Designing a minibinder against a bacterial DNA methyltransferase

The target is a bacterial methylated-DNA--[protein]-cysteine S-methyltransferase.

Target sequence: MSETFGERVYWLVAQIPFGQVASYGQLALLAGSPGASRAVGNLMRNSLGRAVAWHRVINSRGGISSKGDFERAELQRMLLEGEGVEFNRRGLCSLERFGWNPEAFSWES

Starting binder: QSLREYAIIKSTQKLFEELSPEDRKKILLAVLGYNPNFSEEIKKKLKEALKSGDPKEQFEAIVEAVKDPDSENFFKALKKFIERLLKRKKKKQ

Here is the predicted structure of the unmutated complex.
Amino acid sequence: MSETFGERVYWLVAQIPFGQVASYGQLALLAGSPGASRAVGNLMRNSLGRAVAWHRVINSRGGISSKGDFERAELQRMLLEGEGVEFNRRGLCSLERFGWNPEAFSWES
Amino acid sequence: QSLREYAIIKSTQKLFEELSPEDRKKILLAVLGYNPNFSEEIKKKLKEALKSGDPKEQFEAIVEAVKDPDSENFFKALKKFIERLLKRKKKKQ
Repeated sequence: MSETFGERVYWLVAQIPFGQVASYGQLALLAGSPGASRAVGNLMRNSLGRAVAWHRVINSRGGISSKGDFERAELQRMLLEGEGVEFNRRGLCSLERFGWNPEAFSWES
Repeated sequence: QSLREYAIIKSTQKLFEELSPEDRKKILLAVLGYNPNFSEEIKKKLKEALKSGDPKEQFEAIVEAVKDPDSENFFKALKKFIERLLKRKKKKQ
């Protein structure tokens, strides 16, 4: 019996380690629906108040999308900075330094 | 180290208590997602603090939830966030 796409995405987000980040496209691919990055974004936007590490999900450039919700973007940045993630002057974090590498995880499962 | 962390937490608490109930609620809701593996005790304390609306109880729940691993970084970031919120609120008045 298979989980729903949303259930797979939530499970994957729970695997992102403290102080690391994943992109929307990365999660869509891992959840089995490449190209569904917008659907991942919607799931994360609807996660406030749930026990979901939505703040660890960012765009593929290492940035936080505001999409007209400036306060949510500032909150997300606060949470990530609290985990030690660093952002440059353009508002981007280094995916080399902070990007989640699920290949190591995949080898364990 | 511990004195610096204490000073940051104390100053952050003072600013947190100046926030509107709505802004405090947003912070508490965000903290619930901070660690999906919070113990049931931590989740319960956060949810009870949301329900009570008491700023001191709310801040105490945050401190307990994020004391491990690196709470200093968290409270530095939270303080900066609150300062920006409070400045924006004063400009509207």

All structures and outcomes here come from computed predictions, not from measurements.

The first variant is F74T+A77K. Binder F74 rests against target M78, and binder A77 against target M78 and E81. Predicted binding is greatly reduced, so the starting design remains the incumbent, the best so far. The model cannot place this variant reliably. Shrinking one nonpolar side chain and charging another probably spoils the cover over target M78.

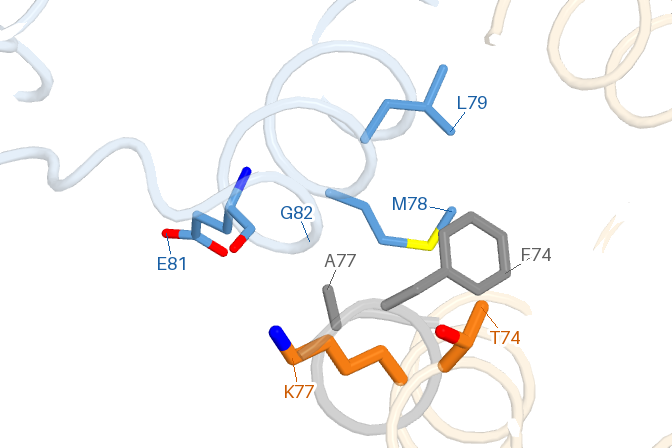
F74T+A77K near target M78, L79, E81 and G82, with old side chains in gray, new ones in orange and target residues in blue. These views use one predicted model apiece and draw its polar contacts as dashes; only those that persist from model to model count as bonds in the text.

N73H+L78Y changes two residues of the binder's fifth helix, which touch target G82 and M78 respectively. Computed binding drops sharply. No dependable pose emerges, and either larger ring may be too bulky for its site.

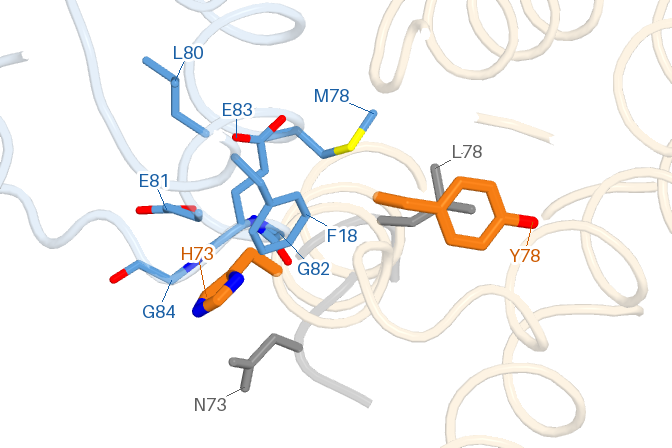
N73H+L78Y laid onto the earlier design's pose, near target F18, M78 and G82.

In G33H+L78R, binder G33 starts out grazing target R50 through A53 and H55, while binder L78 meets target M78. By the model, this variant is far less likely to bind. Its placement is uncertain, but histidine could crowd the target loop, and arginine could bring charge into a nonpolar contact.

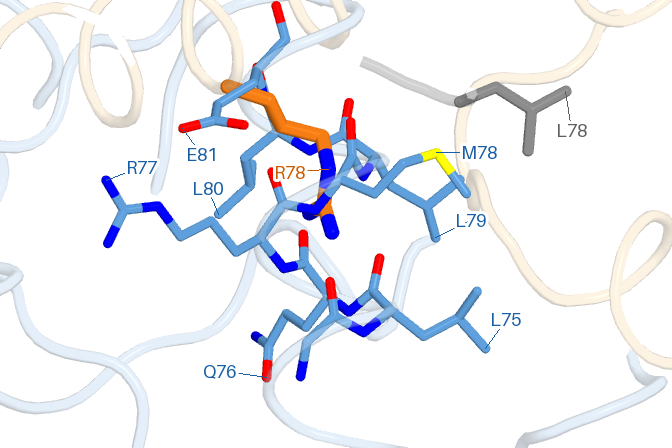
L78R laid onto the earlier design's pose, beside target E74 through E81.

L32G+Y34M alters the second helix. Binder L32 lies against target G49, while binder Y34 contacts target F18, L79 and E83 and makes a backbone hydrogen bond to target R56. Predicted binding goes down. The glycine holds no steady contact, and the methionine reaches target H55 and L79. Binder A30 gains target L79, but binder L29 and P36 lose target G49 and A53. Thinner packing along the target loop is a likely cause.

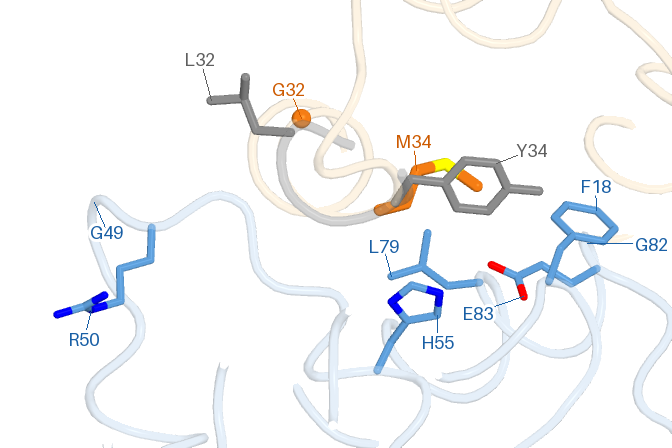
L32G+Y34M with target F18, G49, H55, L79 and E83.

L32S+F81T replaces the same leucine by target G49, along with a ring lying across target E74, L75 and M78. Computed binding is reduced. The serine only skims the loop, and the threonine keeps just target M78, suggesting that these small polar residues bury too little surface. Binder R84 also ends up near the like charge of target R77.

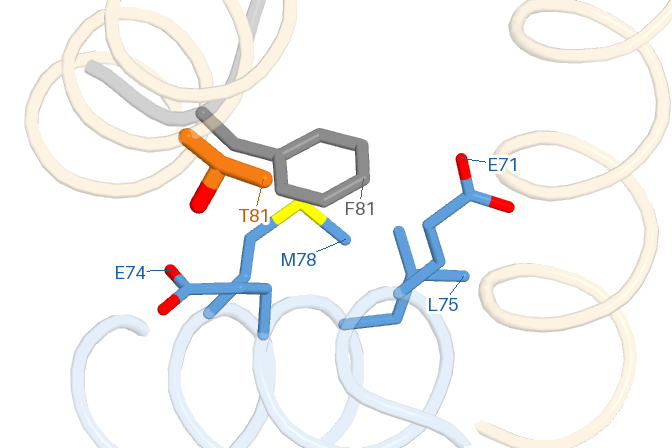
F81T beside target E71, E74, L75 and M78.

Next is A30S+D70P. Binder A30 lightly touches target L48, W54, L75 and L79, and binder D70, in a loop, brushes target G82. Predicted binding is about the same, and the incumbent stays. The serine's contacts remain faint and the proline has no steady partner, so little seems to be gained or lost.

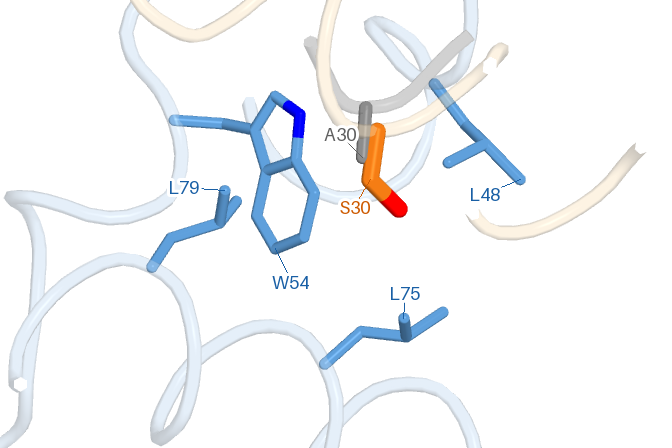
A30S among target L48, W54, L75 and L79.

K26F replaces a binder lysine that forms a salt bridge with target E71. The model finds this variant less likely to bind. The ring does settle against target L48, E71, R72 and L75, and binder L85 and R88 pick up target E71 and F70 respectively. In this background, the added packing may not repay the lost charge pair, or the ring may fit awkwardly.

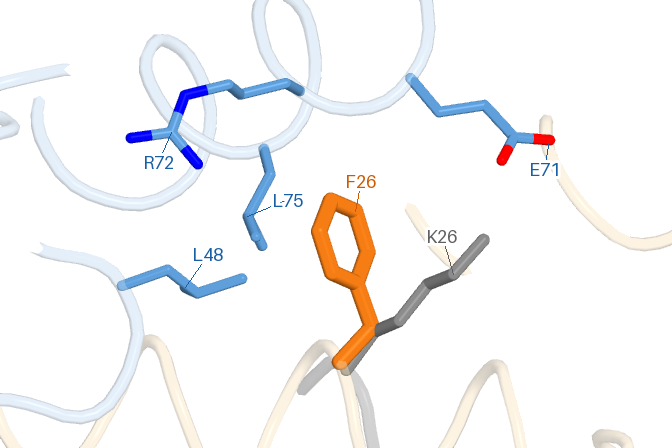
K26F with target L48, E71, R72 and L75.

L85I changes a binder residue that only just reaches target E71. Computed binding holds roughly level, and the substitution is not kept. The isoleucine has no lasting contact, which fits a peripheral position.

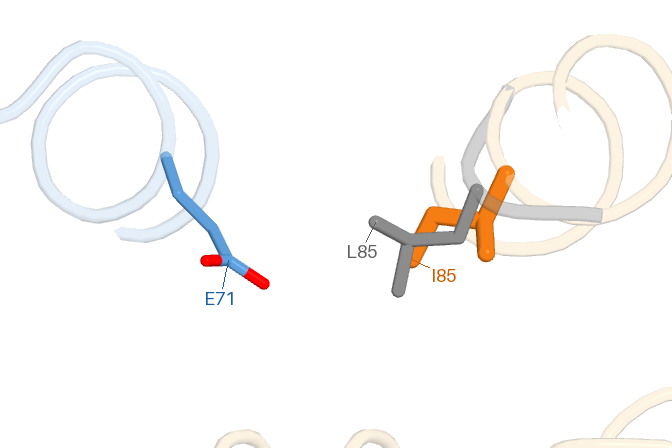
L85I near target E71.

F81Y+K91A changes the binder ring over target E74, L75 and M78, plus a lysine with no steady target partner. Predicted binding is improved, and this becomes the incumbent. The tyrosine keeps the same neighbors, and the alanine stays off the target. A hydroxyl may suit the polar edge of this patch, but the contacts do not explain the gain or show which substitution supplies it.

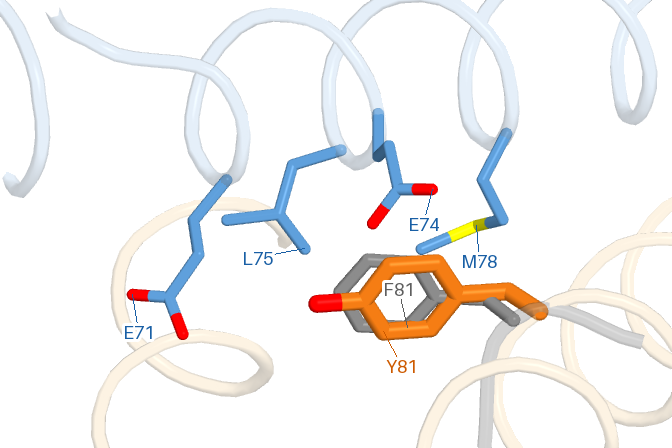
F81Y beside target E71, E74, L75 and M78.

L3F sits in the binder's first helix, where the leucine has no stable contact with the target. Predicted binding is essentially unchanged, so the leucine stays. Phenylalanine finds no partner either, presumably being too far from the interface to matter.

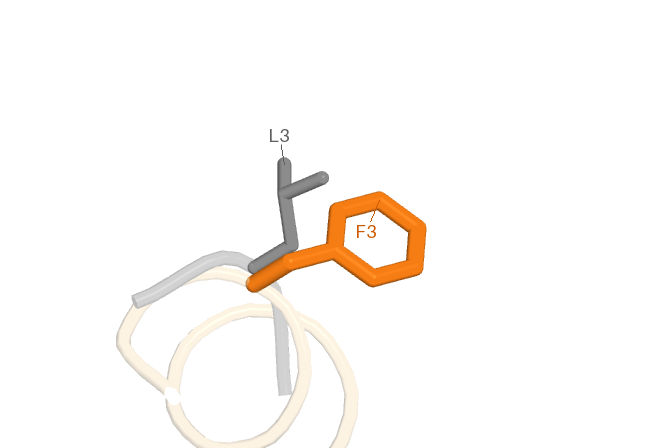
L3F, with no target residue close enough to draw.

In L32F+F74Q, the outgoing residues touch target G49 and M78 respectively. Computed binding falls. The new phenylalanine spans target G49 and R50, while the glutamine meets target G82 instead of M78. Uncovering the methionine plausibly outweighs the extra loop contact, though neither substitution is tested alone.

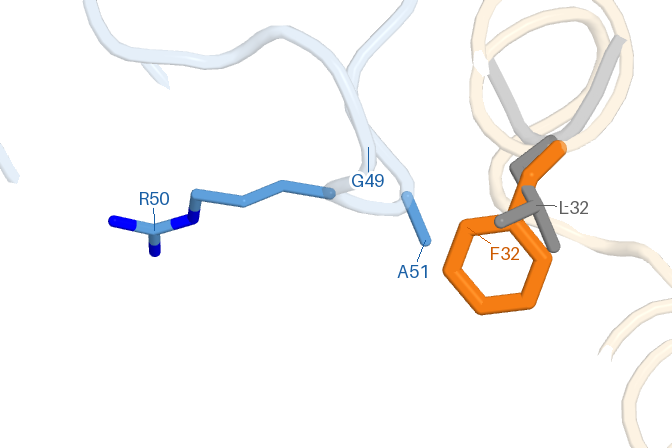
L32F against target G49, R50 and A51.

L32I+K43F changes the leucine at target G49 and a third-helix lysine that grazes target A51. By the model, the variant is more likely to bind, and both substitutions carry forward. The isoleucine covers target G49 and R50, the phenylalanine rests on target A51, and binder P36 gains target A51 and V52. Broader nonpolar contact along the loop is the likely benefit.

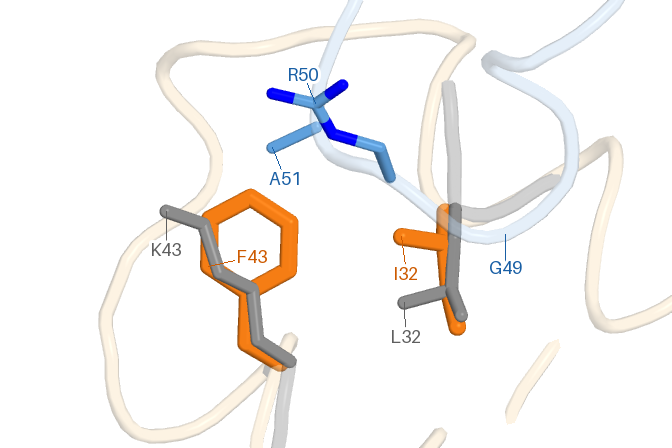
L32I+K43F along target G49, R50 and A51.

K80W+R88H replaces two binder residues that form salt bridges, with target E81 and E74 respectively. Predicted binding falls steeply. There is no trustworthy pose to inspect, but tryptophan and a mostly neutral histidine would be poor partners for those glutamates.

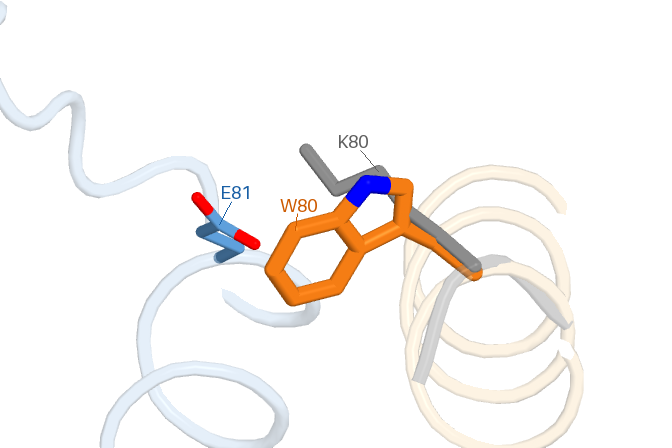
K80W laid onto the earlier design's pose, near target E81.

F43L exchanges the binder ring resting on target A51. Computed binding hardly moves, and the incumbent keeps its phenylalanine. The leucine makes no steady contact and binder P36 loses target A51 and V52, while binder R84 gains a salt bridge to target E74. Either these changes offset each other or the ring contributes little.

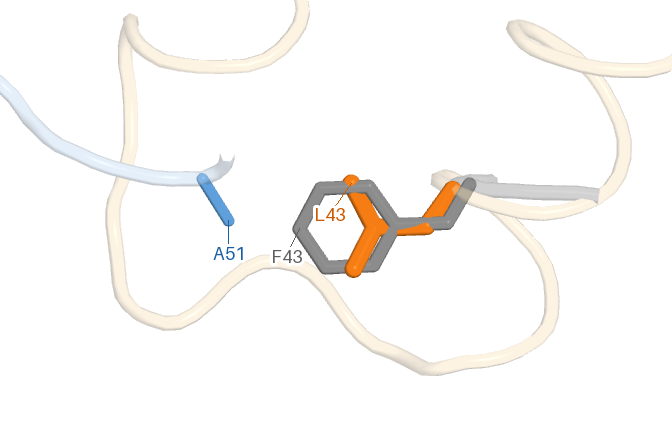
F43L near target A51.

Y81K replaces the binder tyrosine lying over target E74, L75 and M78. The result is a large reduction in predicted binding, with no reliable placement. Although lysine might pair with nearby glutamates, this lone substitution suggests that the site depends on a broad ring covering its leucine and methionine.

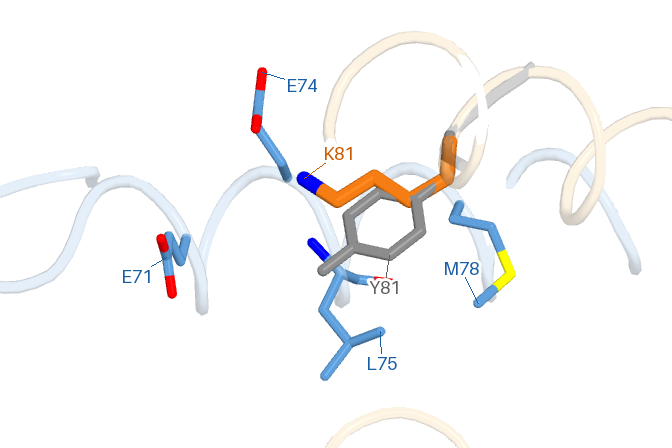
Y81K laid onto the earlier design's pose, beside target E71, E74, L75 and M78.

In D23H+I32E, binder D23 begins near the like charge of target E71, and binder I32 covers target G49 and R50. Computed binding goes down. The histidine hydrogen bonds to target E71, and binder G33 gains a backbone hydrogen bond with target A53. However, the glutamate scarcely meets the loop, binder L29 loses its packing and backbone hydrogen bond with target G49, and binder P36 loses target A51. The looser loop packing probably dominates.

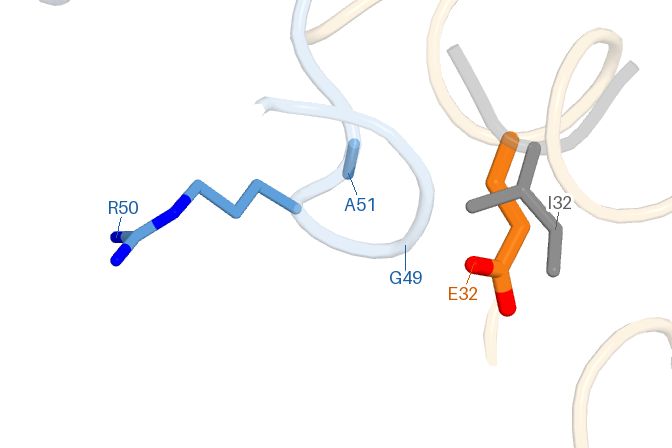
I32E by target G49, R50 and A51.

K89R changes a lysine near the binder's C terminus that has no regular target partner. Predicted binding goes up, giving a new incumbent. The arginine forms a salt bridge with target E71, as does binder R88, which also leans on target F70. Binder K26 gives up its own bridge to that glutamate. Arginine's longer reach and broad charged group may help secure this end of the helix.

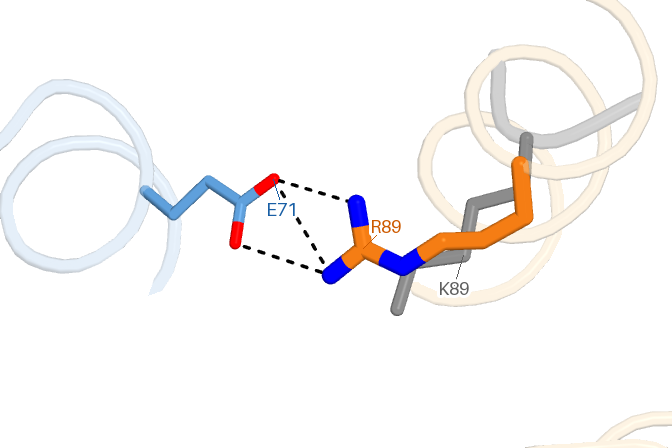
K89R with target E71.

K26F+A30G acts on a lysine that now only brushes target L48, E71 and L75, and an alanine that now sits against target L75 and L79. Computed binding is improved, and both substitutions are kept. The ring contacts target L48, E71, R72 and L75, while the glycine touches the target only lightly. Binder F74 takes over target G82 from binder N73, and binder A77 loses target M78. Since K26F alone reduced predicted binding earlier, context seems to matter: the arginines may have freed position 26 from pairing with target E71, the glycine may make room for the ring, or both.

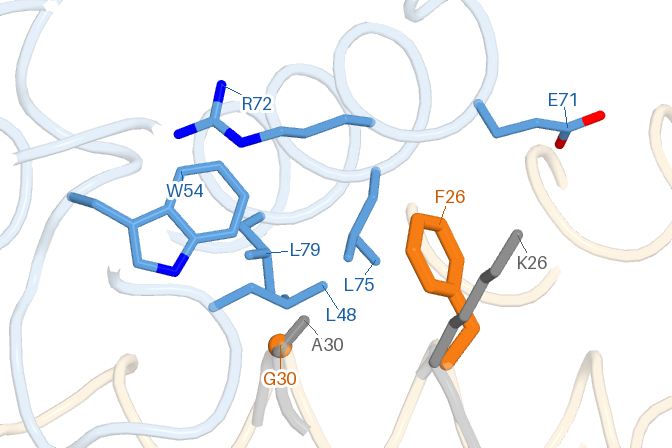
K26F+A30G among target L48, W54, E71, R72, L75 and L79.

The best design overall carries K26F+A30G+L32I+K43F+F81Y+K89R+K91A. Its predicted binding is far above that of the start, and its interface is modelled with confidence.

Final binder: QSLREYAIIKSTQKLFEELSPEDRKFILLGVIGYNPNFSEEIFKKLKEALKSGDPKEQFEAIVEAVKDPDSENFFKALKKYIERLLKRRKAKQ

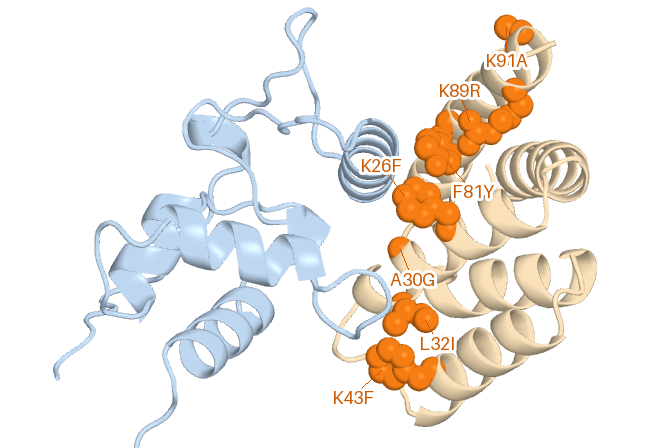
The whole final complex, with the target in pale blue, the binder in pale orange and side chains that differ from the start as orange spheres.

Against this target, the predictions favor nonpolar cover over target L75, M78 and L79. The clearest preference is for an aromatic residue at binder position 81, supported by binder F74 and L78. Binder Y34 covers target F18 and L79 and hydrogen bonds to the backbone of target G82. Evidence for those last three binder positions comes only from paired substitutions.

They also favor positive charges facing the target's glutamates: binder K80 at target E81, binder R88 at target E71 and E74, and binder R89 at target E71. Along target L48 through A53, the preferred partners are nonpolar, namely binder L29, I32 and P36, while position 43 accepts phenylalanine or leucine. Binder F26 is favored only in the design that also has G30 and R89.

The predictions argue against lysine at binder position 81 and, less directly, against small or charged residues at 32, polar ones at 74, bulkier or charged ones at 78, and giving up a salt bridge without supplying another partner for the target's glutamate.